# A nanobody interface with a bacterial HTH arsR-type domain-containing protein

Target, a bacterial HTH arsR-type domain-containing protein: MKERDFKKLTNLFKALADENRLTMLSYICQCQTKGSRANVGSLASCCDIDFSVVSRHLSKLKSAGVLRAQKEGKEVFYNLEGKEIAKQLRALADFIEKANCC

Starting nanobody: EVQLVESGGGVVQPGGSLRLSCAASGSTFSISNMAWYRQAPGKQRELVALITKGGRINSADSVKGRFTISRVNAKDTVYLQMNSLRPEDTALYYCYMIVQIGLIFYDYWGQGTLVTVSS

The predicted pose of the binder on its target:
């Protein structure tokens, strides 16, 4: 793995190192599985956090490439970048296993 | 199985008031977040107000200062006090319950109660 890959992983881990953001990620996963879409309102319903704080959490996840936002009229919908996240995590897991880090 | 039963809808004049109630069955109400959504004809369903299990309240800008959500856990009931009603508040109002158990979210919808604001 290159130095650039560790910088990406660091940003990913910083974005995911919050219980509320992990909860939001789980909710978005379930929405995508059942064919529905998540916006600020539905995310506020899932979590015991302030409505204003939900937007800040979503911005942090989006900035780290965990979520992609799609604007439709005055609504913004969020989708998980699951393939990209899984690729980064698998690359780290493979590195650790192959290197047999002593 | 969770069931949500709304009541309190009806016809009211502009400037009037209504109180919606939603009674929940099952044992998960106290650990659930509760919300009211509404859907006017030809429009998408929208969040009106929510109250979390911890008592935090969020309301849509269009209803702030006019609508108040509250809950009484001892009665497994959530309320929406609707004051200063306007014709644009005419909609089918749905009770919504969402609970997280472990990593899994379970959500439930009521059948809705109709609110009509007309002169």
């Amino acid at each position: 793995m290159k130095e650039r890959d560790f910088k990406k992983l660091t940003n990913l881990f910083k974005a995911l190192a919050d219980e509320n953001r992990l909860t939001m990620l789980s909710y978005i996963c379930q929405c995508q599985t059942k064919g529905s879409r998540a916006n600020v309102g539905s995310l506020a319903s899932c979590c015991d956090i302030d409505f204003s704080v939900v937007s800040r959490h979503l911005s942090k996840l989006k900035s780290a490439g965990v979520l992609r936002a799609q604007k439709e009229g005055k609504e913004v919908f969020y989708n998980l970048e699951g393939k990209e996240i899984a690729k980064q995590l698998r690359a780290l897991a493979d590195f650790i296993e192959k290197a047999n880090c002593c | 199985e969770v069931q949500l039963v709304e009541s309190g809808g009806g016809v009211v004049q502009p400037g009037g008031s209504l109180r919606l109630s939603c009674a929940a069955s099952g044992s998960t109400f106290s650990i659930s977040n509760m919300a009211w959504y509404r859907q006017a004809p030809g429009k998408q369903r929208e969040l009106v107000a929510l109250i979390t299990k911890g008592g935090r309240i969020n309301s849509a800008d269009s209803v702030k200062g006019r609508f108040t959500i509250s809950r009484v856990n001892a009665k497994d009931t959530v309320y929406l006090q609707m004051n200063s009603l306007r014709p644009e508040d005419t909609a089918l109002y749905y009770c919504y319950m969402i609970v997280q158990i472990g990593l899994i979210f379970y959500d439930y919808w009521g059948q809705g109660t109709l609110v009509t604001v007309s002169s």

All structures and binding effects described here were computed, and none was measured in an experiment.

## The Tyr27 helix and the Asp48 loop

The first mutant changed the nanobody's threonine 52 to methionine in CDR2 and glutamine 100 to tryptophan in CDR3 (numbering runs sequentially along each chain). The starting design could not be placed reliably, so the old contacts were unknown. With both edits in place, the target was predicted to be engaged far better. Met52 lay against the target's Cys47 and Asp48, while Trp100 met Thr23, Tyr27 and Cys46 and hydrogen-bonded to the Ser45 backbone. The larger nonpolar surfaces probably anchored both loops, though their shares could not be separated. This mutant became the incumbent, the design on which further edits were made.

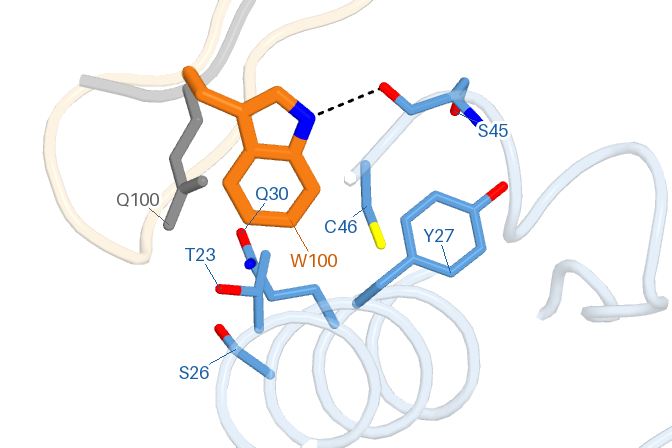
Glutamine 100 to tryptophan beside target Thr23, Tyr27, Ser45 and Cys46, with the old side chain gray, the new one orange and the target blue. Only one of the repeated predictions is pictured each time, with dashes for its possible hydrogen bonds; a bond that most other predictions lack is treated as absent in the text.

Next came glycine 54 to serine, at a CDR2 position with no persistent target contact. The edit tended to leave predicted binding alone, and the incumbent stayed. Serine hydrogen-bonded to the target's Asp48, perhaps gaining little over the water it replaced.

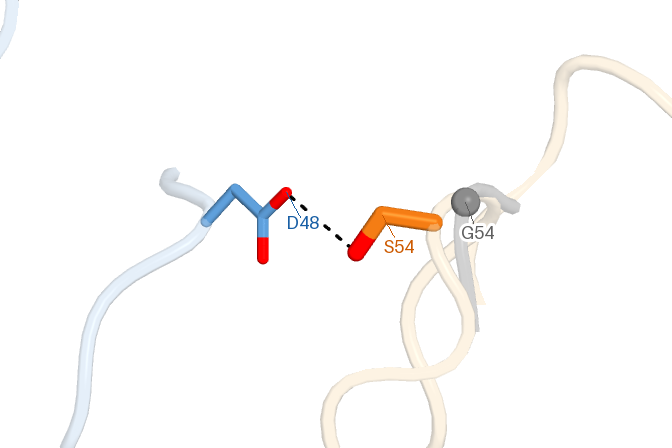
Glycine 54 to serine beside target Asp48.

The third mutant returned methionine 52 to threonine and tryptophan 100 to glutamine, giving up their packing around the target's Cys47 and Tyr27, and changed glycine 55, which had no regular partner, to arginine. Its affinity was estimated to be far lower than the incumbent's. No reliable pose emerged, suggesting that arginine could not compensate for the reversions.

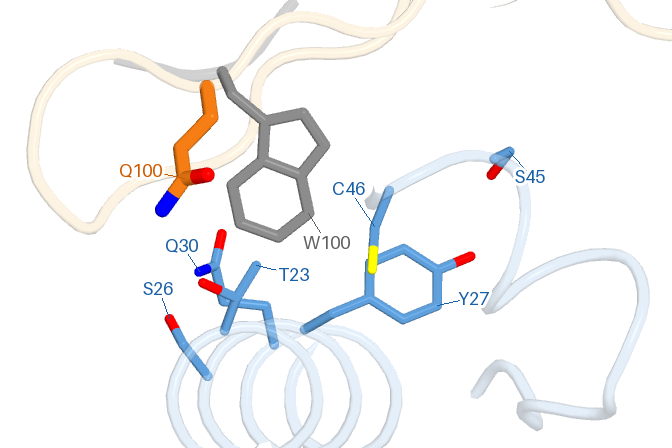
Tryptophan 100 to glutamine near target Thr23, Tyr27 and Cys46.

## Around Gln30, Ser45 and Phe51

Another mutant combined asparagine 58 to valine, isoleucine 104 to methionine and phenylalanine 105 to valine. In CDR2, Asn58 had hydrogen-bonded to the target backbone at Ile49 and Phe51. In CDR3, both old residues had touched Gln30, with Phe105 also bonding to it through the backbone and resting on Tyr27. This variant bound far worse in the model and could not be placed with confidence. Losing either the amide or the aromatic ring might explain that.

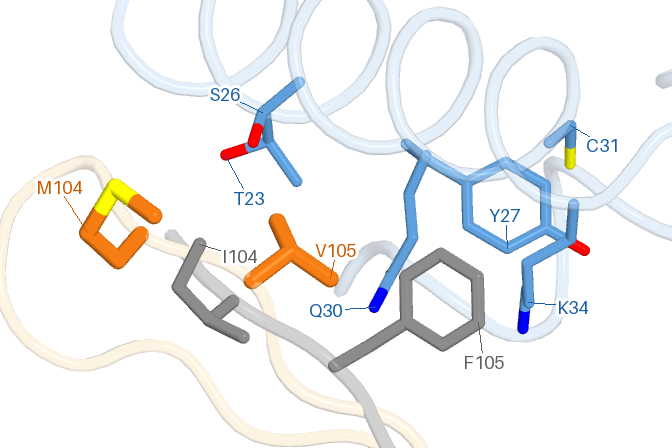
Phenylalanine 105 to valine and isoleucine 104 to methionine near target Tyr27 and Gln30.

Leucine 50 to threonine, at a CDR2 position touching the target's Ala44 and Ser45, was paired with phenylalanine 105 to leucine, over Tyr27 and Gln30. The pair appeared to compromise predicted binding severely, leaving no dependable pose. Leucine may have been a poor substitute for a flat ring, but the threonine could also have been responsible.

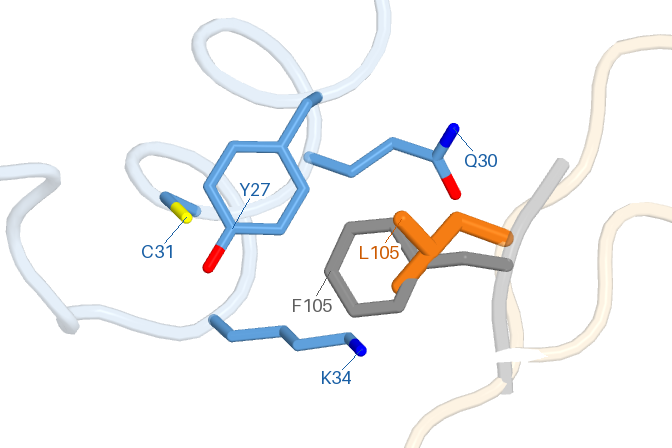
Phenylalanine 105 to leucine near target Tyr27 and Gln30.

The same contacts were at stake with leucine 50 to proline and phenylalanine 105 to asparagine. With these in place, modelled engagement was far worse than the incumbent's. Pro50 touched only the target's Ser45, and Asn105 added a hydrogen bond to Gln30 but left Tyr27. The nanobody's Tyr37 gained a bond to Ser45, while its Leu47 came off Phe51 and Met52 off Cys47. The new polar contacts apparently did not repay the lost packing.

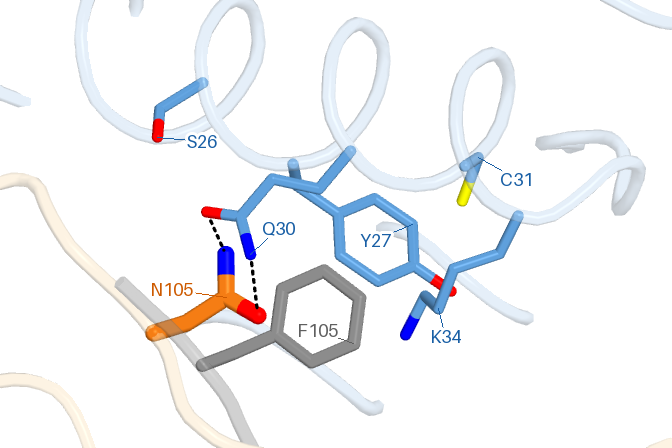
Phenylalanine 105 to asparagine near target Tyr27 and Gln30.

Leucine 103 to valine shortened a CDR3 residue that touched the target's Thr23 and used its backbone to hydrogen-bond to Ser26 and Gln30. The edit tended to leave computed binding unchanged and was not kept. Valine lost Thr23 but retained the bonds, suggesting that the backbone mattered more than side-chain reach.

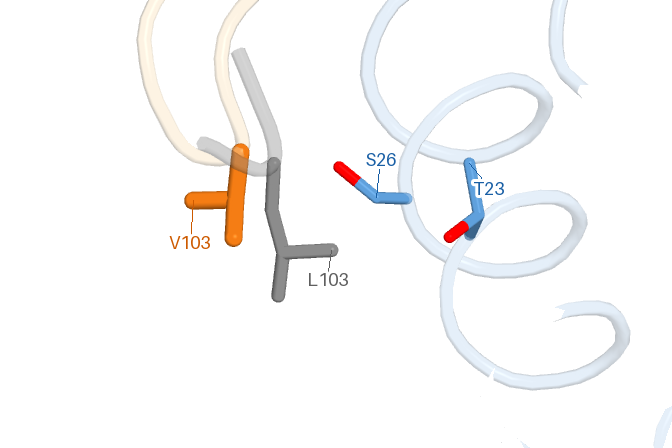
Leucine 103 to valine beside target Thr23 and Ser26.

The next mutant carried leucine 50 to glycine, isoleucine 98 to phenylalanine and phenylalanine 105 to glutamine. In CDR3, Ile98 had sat between the target's Tyr27 and Ser45, sharing the former with Phe105 and the latter with Leu50. Estimated affinity fell far below the incumbent's, and the pose became uncertain. Repacking both target helices at once may have been too disruptive.

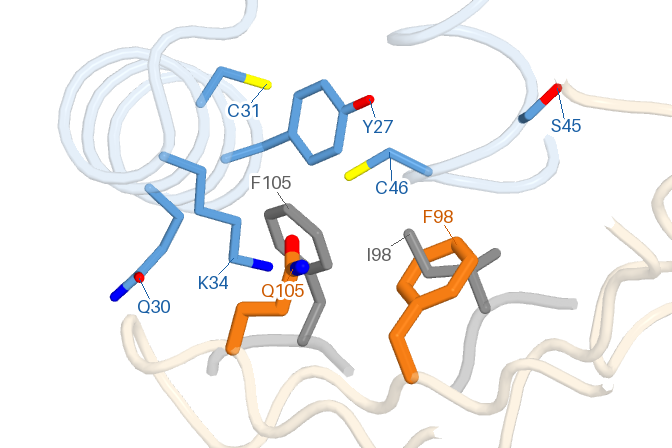
Phenylalanine 105 to glutamine and isoleucine 98 to phenylalanine near target Tyr27, Gln30 and Ser45.

Arginine 56 to lysine came with tryptophan 100 to tyrosine and phenylalanine 105 to leucine. Arg56, in CDR2, had formed salt bridges with the target's Asp48 and Asp50, and both rings had rested on Tyr27. The model had this variant binding far worse, without a trustworthy pose. Although conservative, the edits removed a branched guanidinium group and considerable aromatic surface, and either loss could have mattered.

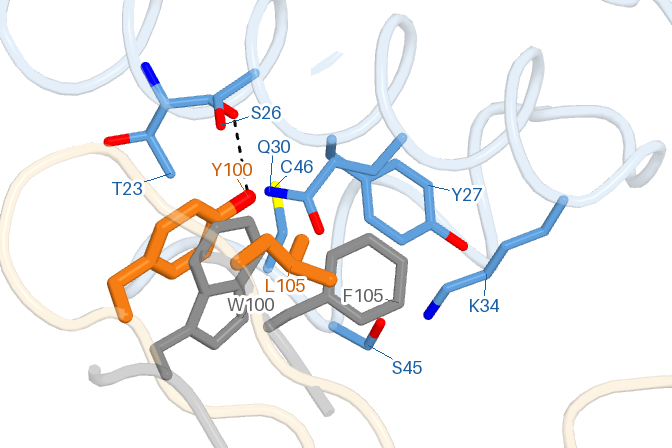
Tryptophan 100 to tyrosine and phenylalanine 105 to leucine near target Thr23, Tyr27 and Gln30.

Asparagine 58 to leucine and isoleucine 104 to asparagine altered the residues facing the target's Ile49–Phe51 backbone and Gln30, respectively. In the prediction they appeared to damage binding heavily, and no pose could be trusted. Leucine's side chain cannot hydrogen-bond, and asparagine offers less nonpolar surface, so both sites may have suffered.

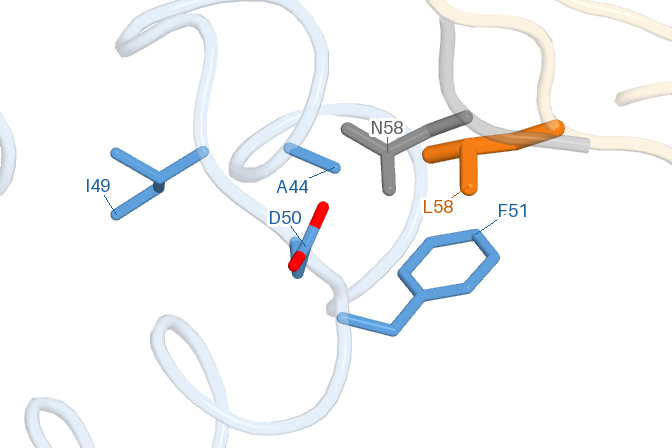
Asparagine 58 to leucine near target Ile49, Asp50 and Phe51.

Isoleucine 98 to phenylalanine, between the target's Tyr27 and Ser45, was then combined with leucine 103 to glycine, beside Thr23, Ser26 and Gln30. With both in place, engagement was predicted to be far worse, with no settled pose. The ring may have crowded its site, or glycine may have loosened CDR3.

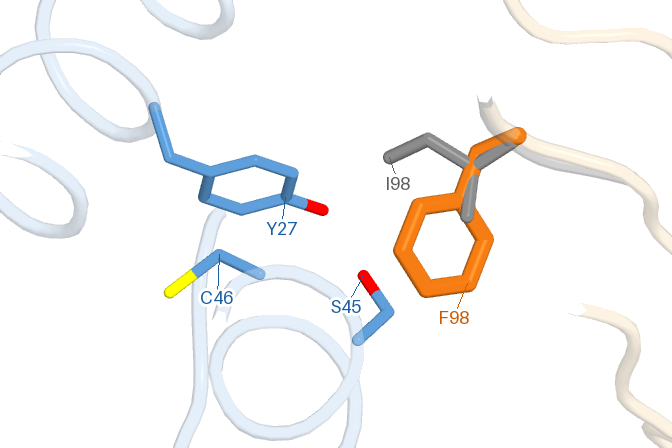
Isoleucine 98 to phenylalanine, laid onto the earlier design's pose, near target Tyr27, Ser45 and Cys46.

Leucine 50 to isoleucine, against the target's Ala44 and Ser45, accompanied aspartate 107 to leucine, at CDR3's salt bridge with Lys34. Together they tended to worsen modelled binding greatly, leaving the placement unresolved. Removing the charge was a plausible cause, as was branching close to the backbone at position 50.

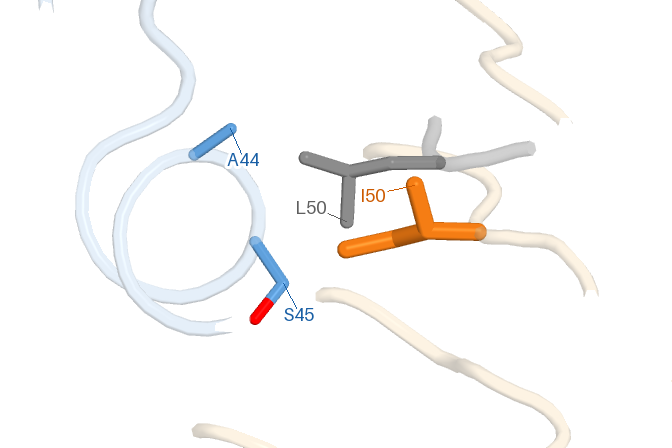
Leucine 50 to isoleucine beside target Ala44 and Ser45.

Asparagine 58 to leucine was also tested alone, replacing the amide bonded to the target backbone at Ile49 and Phe51. Its affinity was estimated to be far lower than the incumbent's. Leucine still touched Phe51, but the hydrogen bonds were gone, and the nanobody's Arg56 no longer lay against Ile49. This loop evidently needed a polar partner for its exposed backbone, which could also account for both earlier mutants at position 58.

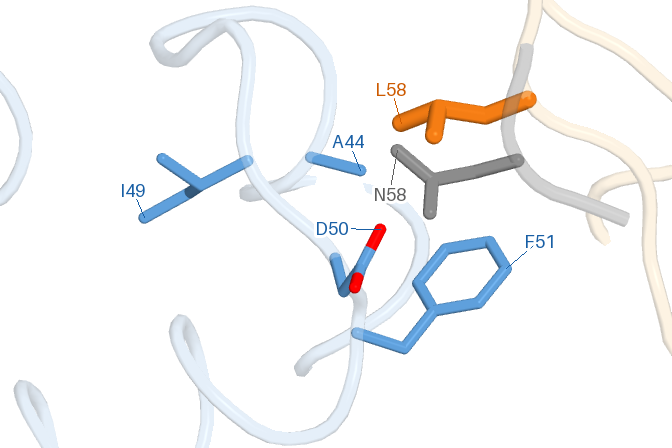
Asparagine 58 to leucine beside target Ala44, Ile49, Asp50 and Phe51.

## Between the helices and along the acidic loop

Methionine 52 to serine and tryptophan 100 to tyrosine changed the residues lying on the target's Cys47 and Asp48 and on Thr23, Tyr27 and Cys46. This variant was computed to bind far worse. Ser52 hydrogen-bonded to Asp48 but lost Cys47, and Tyr100 lost both Tyr27 and the bond to the Ser45 backbone. The smaller residues probably filled the surface less well, though neither edit was isolated.

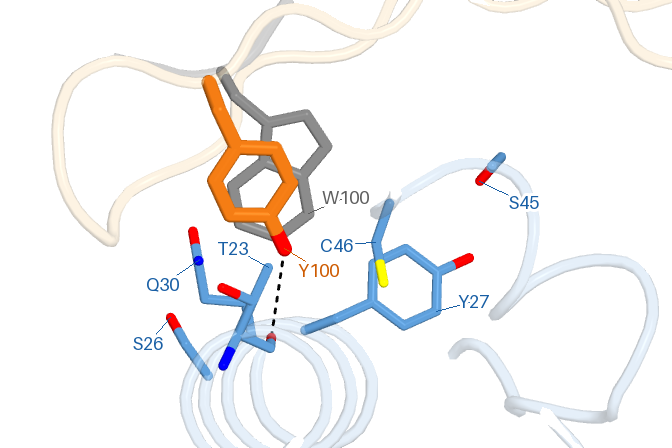
Tryptophan 100 to tyrosine near target Thr23, Tyr27, Ser45 and Cys46.

Leucine 50 to alanine, on its own, trimmed the side chain touching the target's Ala44 and Ser45. It appeared to boost predicted binding, and the mutant became the incumbent. Ala50 kept only Ser45, but the framework's Tyr37 now touched and hydrogen-bonded to that serine, and CDR1's Asn33 moved its backbone partner from Ser45 to Cys46. Arg56 lost its bond to the Asp48 backbone, and Asn58 its contact with Asp50. A methyl group probably let the target helix settle more comfortably. Earlier substitutions here, even glycine, had come with other edits that could have masked any benefit.

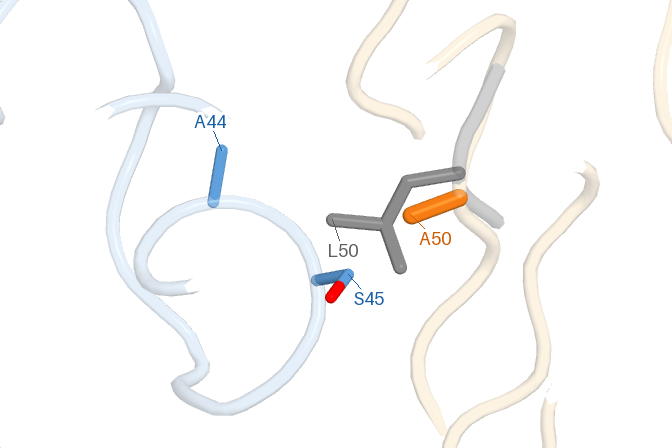
Leucine 50 to alanine beside target Ala44 and Ser45.

Onto that background went glycine 54 to serine, leucine 103 to valine and isoleucine 104 to tryptophan. Gly54 had no lasting partner, Leu103 bonded through its backbone to the target's Ser26 and Gln30, and Ile104 touched Gln30. With these edits in place, the target was engaged better in the model, and all were carried forward. Ser54 bonded to Asp48, Val103 kept the backbone bonds, Trp104 lay on Gln30, and the nanobody's Phe105 now reached Cys31. The serine and valine had each been neutral before, which pointed to the broad indole, but the background had changed and tryptophan was never tested alone.

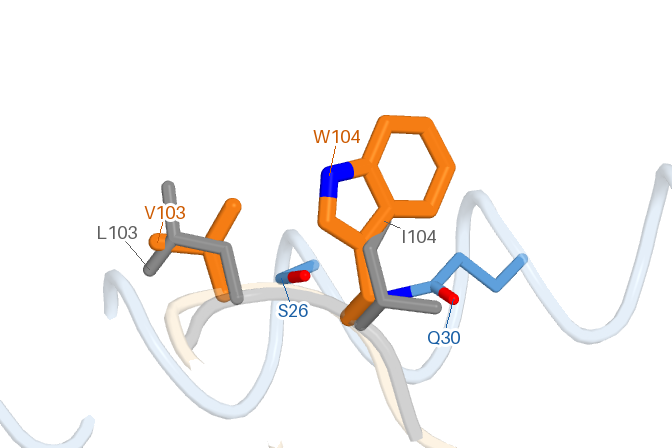
Leucine 103 to valine and isoleucine 104 to tryptophan beside target Ser26 and Gln30.

Serine 54 to leucine and arginine 56 to threonine replaced a hydrogen-bond partner of the target's Asp48 and the residue salt-bridged to Asp48 and Asp50. The pair tended to worsen predicted binding, so the incumbent stayed. Neither new residue maintained contact with the target. Since glycine had been tolerated at 54, the lost positive charge was the likelier cause.

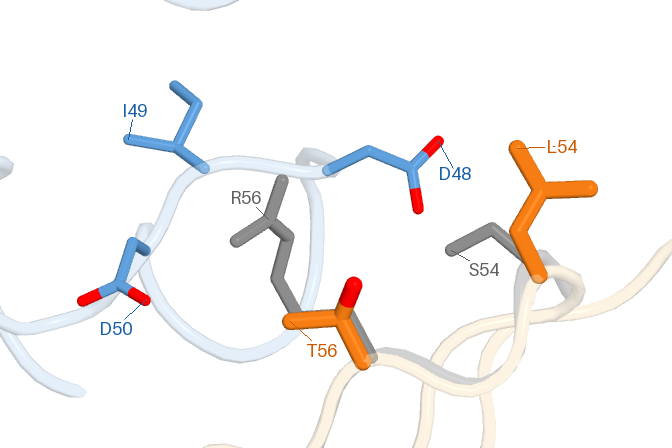
Arginine 56 to threonine and serine 54 to leucine near target Asp48, Ile49 and Asp50.

## What the target wants from a binder

The best design carried Ala50, Met52, Ser54, Trp100, Val103 and Trp104. It had a confidently modelled interface and was predicted to bind far better than the start.

Final nanobody: EVQLVESGGGVVQPGGSLRLSCAASGSTFSISNMAWYRQAPGKQRELVAAIMKSGRINSADSVKGRFTISRVNAKDTVYLQMNSLRPEDTALYYCYMIVWIGVWFYDYWGQGTLVTVSS

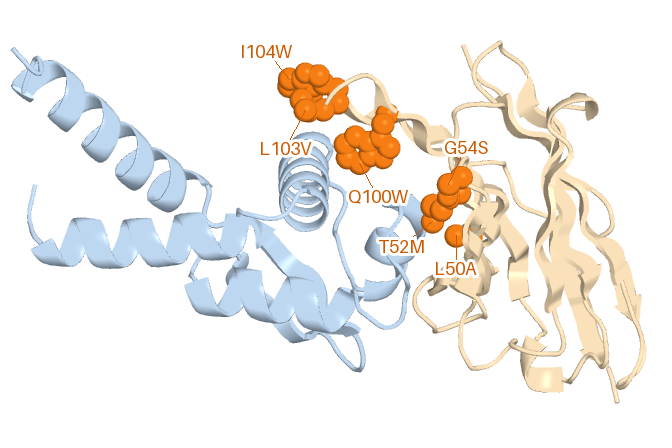
The final complex, with the target pale blue, the nanobody pale orange and the side chains that differ from the start as orange spheres.

The predictions favor broad nonpolar coverage of the target helix running from Thr23 to Lys34. The binder's Ile98, Trp100 and Phe105 surrounded Tyr27, Trp104 lay on Gln30, and Asp107 paired with Lys34. Position 103 contributed backbone hydrogen bonds and accepted leucine or valine.

Opposite the target's Ser45, they favor a small alanine at binder position 50, with Tyr37 and Asn33 supplying hydrogen bonds nearby. Along the Cys47–Phe51 loop, they favor methionine at 52 for packing, arginine at 56 for the aspartates and asparagine at 58 for the exposed backbone. Serine at 54 seemed optional.

The clearest thing to avoid is a hydrophobic replacement for the binder's Asn58. The predictions also argue against shrinking Met52, Trp100 or Phe105, enlarging Ile98, or removing the charges at 56 and 107, although each of those warnings rests on mutants with several edits.